The target, a YbjQ family protein from Streptomyces, posed the problem of covering exposed β-strands rich in aromatic and aliphatic side chains. A binder had to shield these from water while accommodating the polar groups among them.

Target sequence: MAIDLPYPVNVVTVDIPRREDPVAHSWTVWGDPVRGADAALSSLSVRAAGLGAQEVIGVRLLVLPMALMAYGTAIRYA

Starting design, a helical minibinder of 82 residues: SYAEVIKIIISAIQNVEQAYKKGTLSKKELLKHVKAIIDLAKTILKMVEDNFKKEPTKELKEDIKILKKLLKKLYKLQKEIQ

The predicted pose of the binder on its target:
Amino acid sequence: MAIDLPYPVNVVTVDIPRREDPVAHSWTVWGDPVRGADAALSSLSVRAAGLGAQEVIGVRLLVLPMALMAYGTAIRYA
Amino acid sequence: SYAEVIKIIISAIQNVEQAYKKGTLSKKELLKHVKAIIDLAKTILKMVEDNFKKEPTKELKEDIKILKKLLKKLYKLQKEIQ
């Protein structure tokens, strides 16, 4: 049984905004440094949603001592 | 290495500074972004300091110095936006 983690906005590795709408704002966003890739990605999604993002593109996992941190480009469309 | 996360912090600061100058975000939104960067920088600084206690290296000492400078800049920016 998989544990469901919240993903209020989509997070994808592709570097291109996925909608045709103009980008109103883009910024770098990150999750908490945590153990586990799923937890890192969920933290990123939650943080991005809280900052008004509609999606996160270009998502990467950064390896830190004893932690992973997900980061990417948050997008808000016009 | 902490070089990559430090680059992320620097880029985020630059993006907030640009948004502030252009007026593309409200004061409330800008402060949320600044707070997020401060929280990251503090978290990373603690990790670097803990690692330095275990294994003091020149690289970690320099990382501490950079992170403290970035935090000082962030607090100044936060105050300016308010």

All structures and effects on binding were computed, and none was measured. Each variant was made from, and compared with, the working design, the best found up to that point.

## Variant 1

Changing Met47 to Asn, in the binder's second helix, was predicted to destabilize the complex. Methionine had rested against target Pro33 and Leu64, whereas asparagine only grazed target Met66. The shorter, polar side chain probably left this hydrophobic patch uncovered.

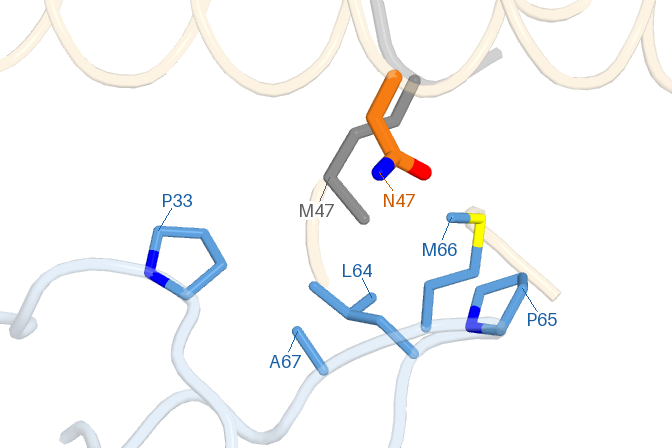
Binder Met47 to Asn near target Pro33, Leu64 and Met66, with the old side chain gray, the new one orange and target residues blue. The close-ups each come from a single predicted structure, whose polar contacts are dashed; the text goes by what most predictions agree on, which may be fewer bonds.

## Variant 2

With Ile8 to Asp and Asn51 to His, the modelled interface deteriorated sharply, and the binder could not be placed reliably. Ile8, in the first helix, had lain against target Trp30 and Tyr71, while Asn51 had just reached target Pro65. Burying a carboxylate among aromatic rings was a plausible cause, although the substitutions were not separated.

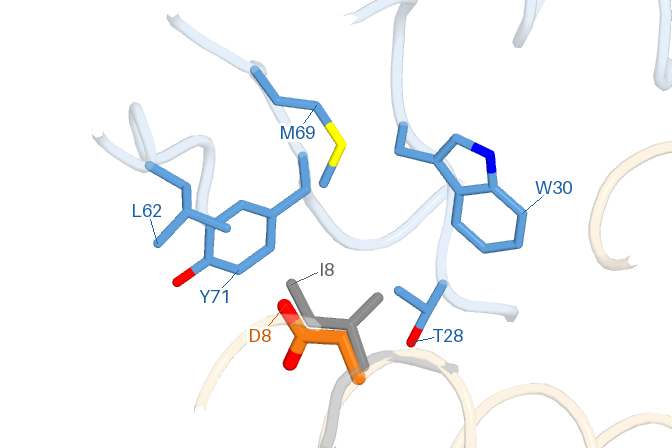
Binder Ile8 to Asp, laid onto the earlier design's pose, near target Trp30 and Tyr71.

## Variant 3

Ala36 to Val, in the second helix, left predicted affinity about the same and was not retained. Alanine had skimmed target Trp30, and valine engaged Trp30, Arg47 and Leu51. Binder Leu25 lost its packing against target His25, possibly offsetting the gain.

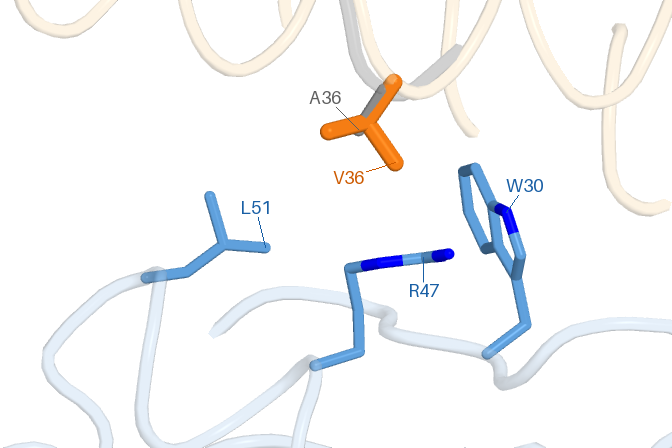
Binder Ala36 to Val beside target Trp30, Arg47 and Leu51.

## Variant 4

Asn15 to Glu, in the first helix, greatly improved the modelled interface and entered the working design. Asparagine had hardly reached target Thr28. Glutamate lay against Trp27 and Thr28 and hydrogen-bonded to the threonine's backbone and side chain. Its extra length probably allowed a closer fit along this strand.

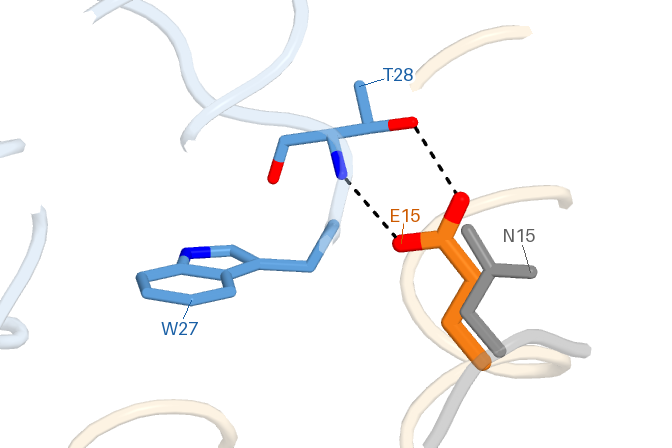
Binder Asn15 to Glu beside target Trp27 and Thr28.

## Variant 5

Combining Ile8 to Pro with Leu40 to Val was predicted to be severely damaging. Ile8 had contacted target Tyr71, and Leu40 target Trp30, Pro33 and Met69, but the variant had no dependable binding arrangement. Proline may have distorted the first helix, and the shorter valine may have left a gap.

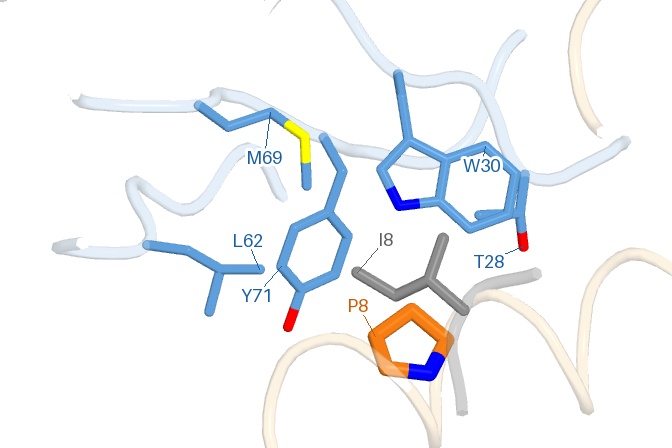
Binder Ile8 to Pro near target Trp30, Met69 and Tyr71.

## Variant 6

Thr24 to Ile, in the binder loop after the first helix, gave higher predicted affinity and was carried forward. A glancing contact with target His25 became steady packing. Replacing the hydroxyl with hydrocarbon presumably offered the imidazole ring a broader nonpolar surface.

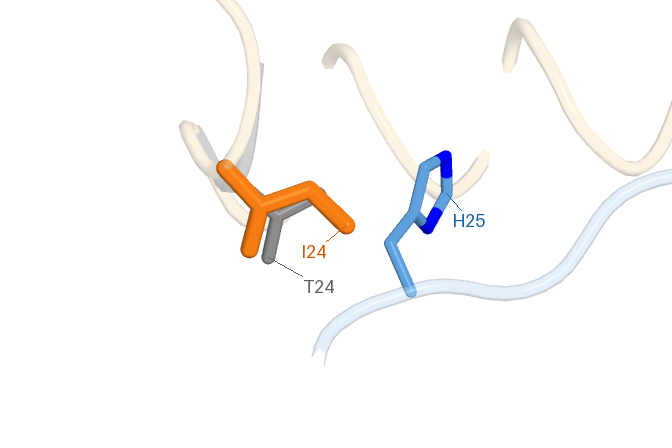
Binder Thr24 to Ile beside target His25.

## Variant 7

Predicted affinity was lower with His33 to Met, in the second helix. Histidine had spanned target Trp27 and Leu51. Methionine kept only Trp27, although binder Lys32 now met Leu51. A flat ring may have filled this space better than a flexible chain.

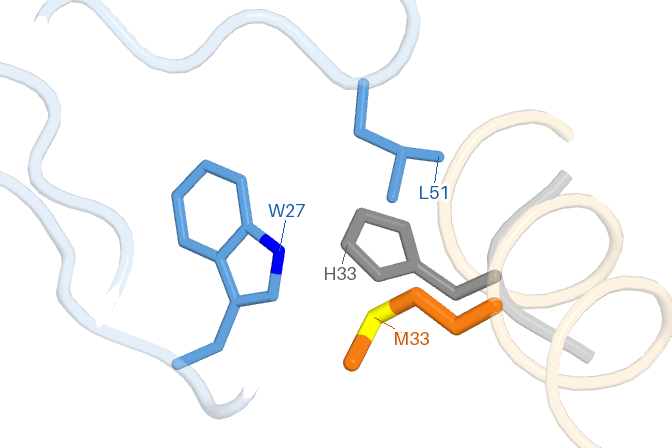
Binder His33 to Met beside target Trp27 and Leu51.

## Variant 8

Tyr2 to Leu together with Glu15 to Lys was predicted to destabilize the complex greatly, leaving the binder's position uncertain. Tyr2 had covered target Leu64 and Pro65, and Glu15 had engaged target Trp27 and Thr28. Lysine reversed the charge and could not accept hydrogen bonds, but this variant alone could not assign the cause.

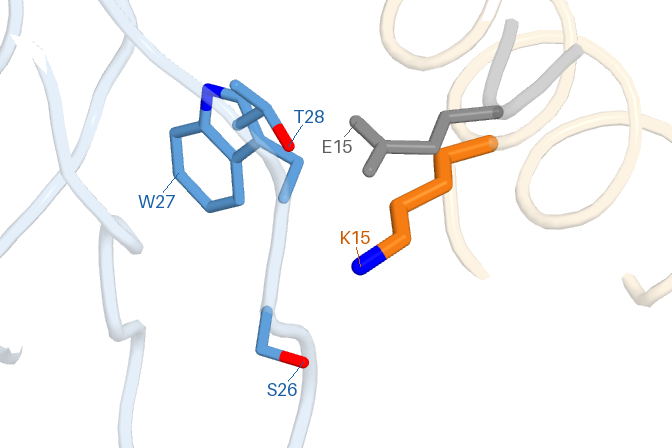
Binder Glu15 to Lys near target Ser26, Trp27 and Thr28.

## Variant 9

Leu40 to Pro and Ile44 to Tyr, both in the second helix, made the modelled interface deteriorate markedly. Proline kept the contact with target Trp30 and added target Arg47, while tyrosine pressed on target Leu64, which isoleucine had only brushed. Binder Ile8 and Ile9 gained Trp30 and binder Ala36 gained Arg47, but binder Tyr2 and Val5 lost Leu64, and Val5 also lost target Leu62. Helix distortion or crowding may have shifted the binder.

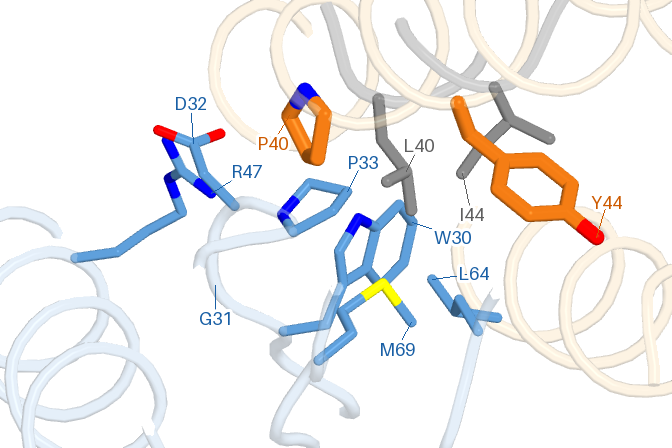
Binder Leu40 to Pro and Ile44 to Tyr near target Trp30, Pro33, Arg47 and Leu64.

## Variant 10

Leu30 to Ala with Asn51 to Ser, both in the second helix, was predicted to be advantageous, and the pair joined the working design. Binder position 30 had no persistent target contact before or after, and position 51 stayed at the fringe of target Pro65. The contacts did not explain the gain, and neither substitution could be credited alone.

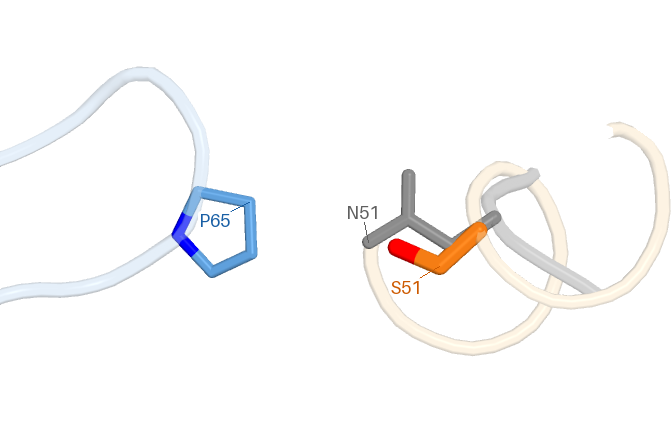
Binder Asn51 to Ser near target Pro65.

## Variant 11

Glu15 to Trp was predicted to be tolerated, with no clear gain, so glutamate stayed. Tryptophan contacted target Trp27 but gave up the packing and hydrogen bonds at Thr28. Elsewhere, binder Leu40 replaced Met47 against target Pro33, and binder Val5 lost target Leu64. Aromatic contact may have compensated for the missing hydrogen bonds.

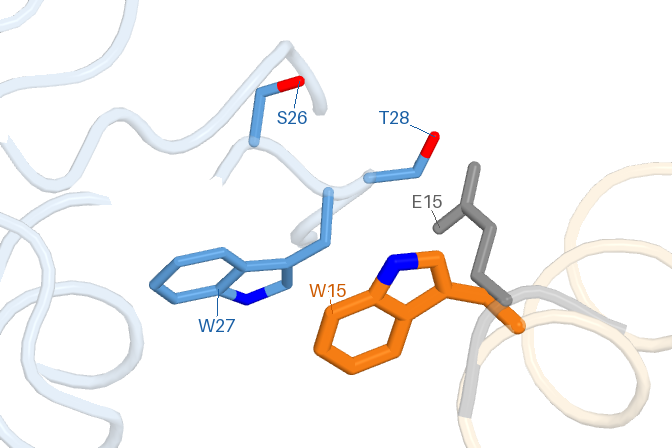
Binder Glu15 to Trp beside target Trp27 and Thr28.

## Variant 12

Ile37 to Tyr, in the second helix, gave much lower predicted affinity. Both side chains met target Trp30, but with tyrosine, binder Glu15 no longer lay against target Trp27 and Thr28. The bulkier ring probably pushed the first helix away from that strand.

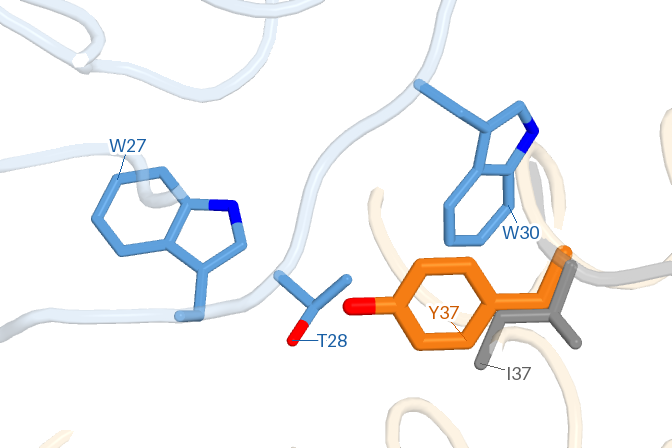
Binder Ile37 to Tyr near target Trp27, Thr28 and Trp30.

## Variant 13

Ser1 to Gly with Tyr2 to Phe left the modelled interface essentially unchanged and was not adopted. The binder's first residue still skimmed target Leu64, and phenylalanine covered Leu64 and Pro65 as tyrosine had. The tyrosine hydroxyl appeared dispensable.

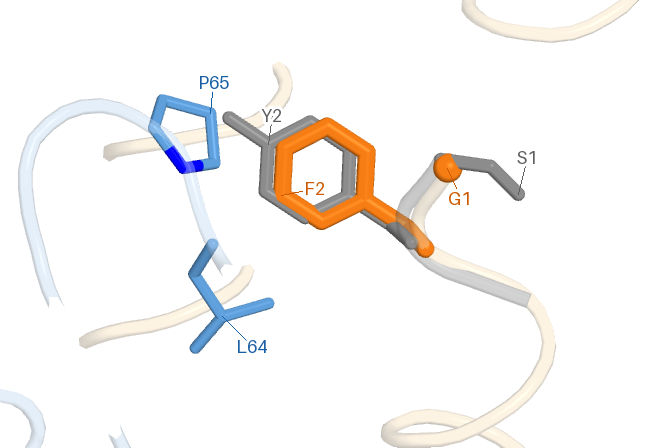
Binder Ser1 to Gly and Tyr2 to Phe beside target Leu64 and Pro65.

## Variant 14

Val5 to Asn, in the first helix, was predicted to be highly damaging. Valine had nestled among target Leu62, Leu64 and Met69, all of which asparagine met only faintly. Binder Glu15 also lost its packing against target Thr28. An amide was probably costly to bury in this hydrophobic cluster.

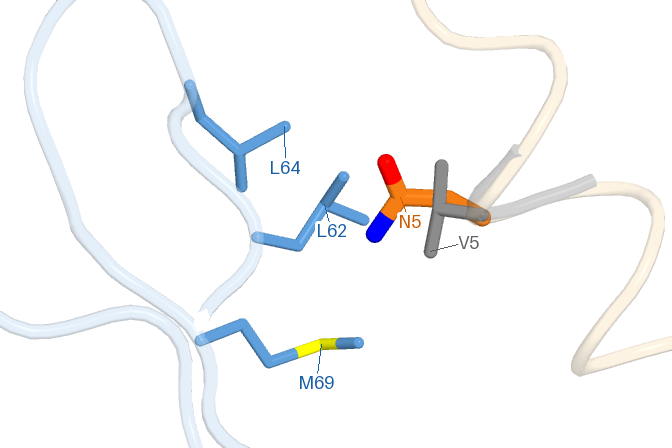
Binder Val5 to Asn among target Leu62, Leu64 and Met69.

## Variant 15

The modelled interface deteriorated with Leu25 to Ala, in the binder loop. Leucine had lightly contacted target His25 and Arg76, whereas alanine made no lasting contact, and binder Glu15 lost its packing against target Trp27. The leucine may have helped to seat this end of the binder.

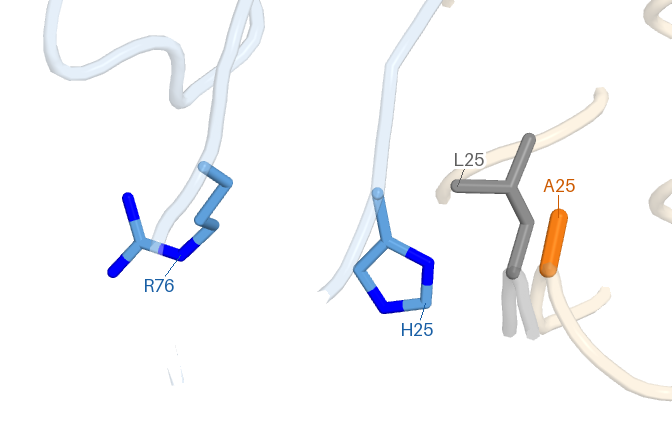
Binder Leu25 to Ala near target His25 and Arg76.

## Variant 16

Tyr2 to Leu, on its own, had little effect on predicted affinity and was not kept. Leucine lost target Pro65 and only grazed Leu64, and binder Val5 lost target Leu62. This tolerance pointed to Lys15 as the likelier cause of the loss in variant 8, although the working design had since changed.

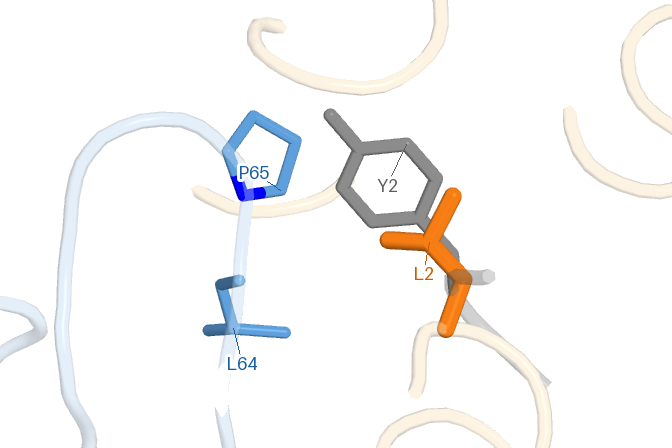
Binder Tyr2 to Leu near target Leu64 and Pro65.

## Variant 17

Glu15 to Asn with Ala19 to Asn, both in the first helix, was predicted to destabilize the complex. Asn15 kept the contact with target Trp27 and the hydrogen bonds to Thr28, but no longer lay closely against the threonine. Asn19 brushed target His25, Ser26 and Trp27, where alanine had brushed only His25. Binder Ser11 gained a hydrogen bond to Thr28, while binder Val5 lost target Leu64. The result agreed with variant 4 and suggested that hydrogen bonding alone was insufficient, although Asn19 may have contributed.

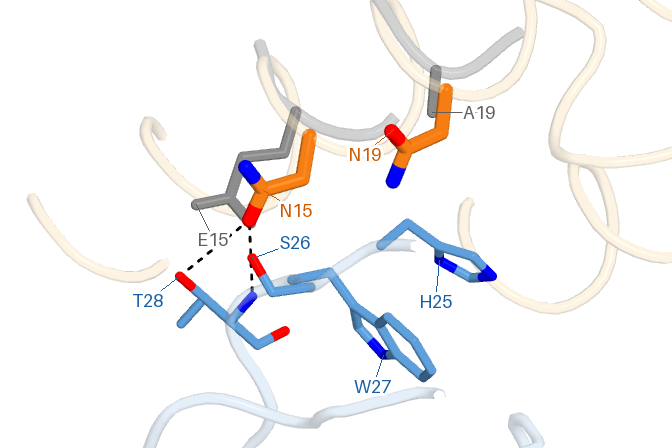
Binder Glu15 to Asn and Ala19 to Asn near target His25, Ser26, Trp27 and Thr28.

## Final design and preferences of the target

The best design overall was variant 10, carrying Asn15 to Glu, Thr24 to Ile, Leu30 to Ala and Asn51 to Ser. Its interface was confidently modelled, and its predicted affinity was far higher than that of the starting design.

Final sequence: SYAEVIKIIISAIQEVEQAYKKGILSKKEALKHVKAIIDLAKTILKMVEDSFKKEPTKELKEDIKILKKLLKKLYKLQKEIQ

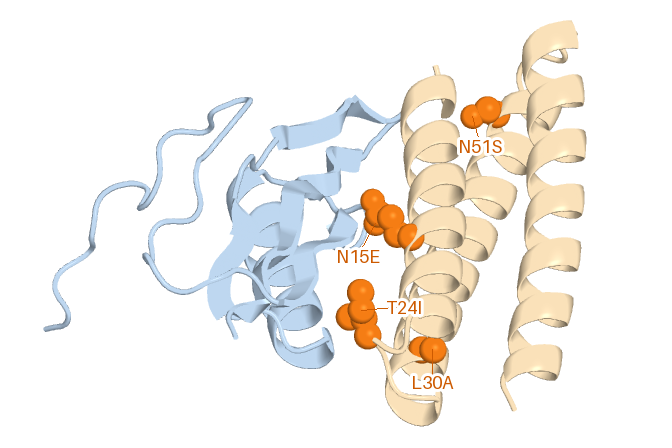
The final complex, with the target pale blue, the binder pale orange and the side chains that differ from the start as orange spheres.

The predictions favored a largely nonpolar binder face. Val5 filled the cluster of target Leu62, Leu64 and Met69, Ile8 met target Tyr71, Ile37 and Leu40 covered target Trp30, and Met47 reached target Pro33 and Leu64. At the other end, they favored His33 against target Trp27 and Leu51, and the bulky aliphatic Ile24 and Leu25 near target His25. Binder position 15 suited a side chain able to reach well onto the Trp27 strand, either glutamate with hydrogen bonds to Thr28 or tryptophan with aromatic contact. Binder Glu29 formed a salt bridge with target Arg76, but its value was untested. Position 2 accepted tyrosine, phenylalanine or leucine.

The predictions disfavored asparagine at binder positions 5 and 47, tyrosine at 37, methionine at 33 and alanine at 25. On the less direct evidence of paired substitutions, they also argued against aspartate at 8, lysine at 15 and proline within either interface helix.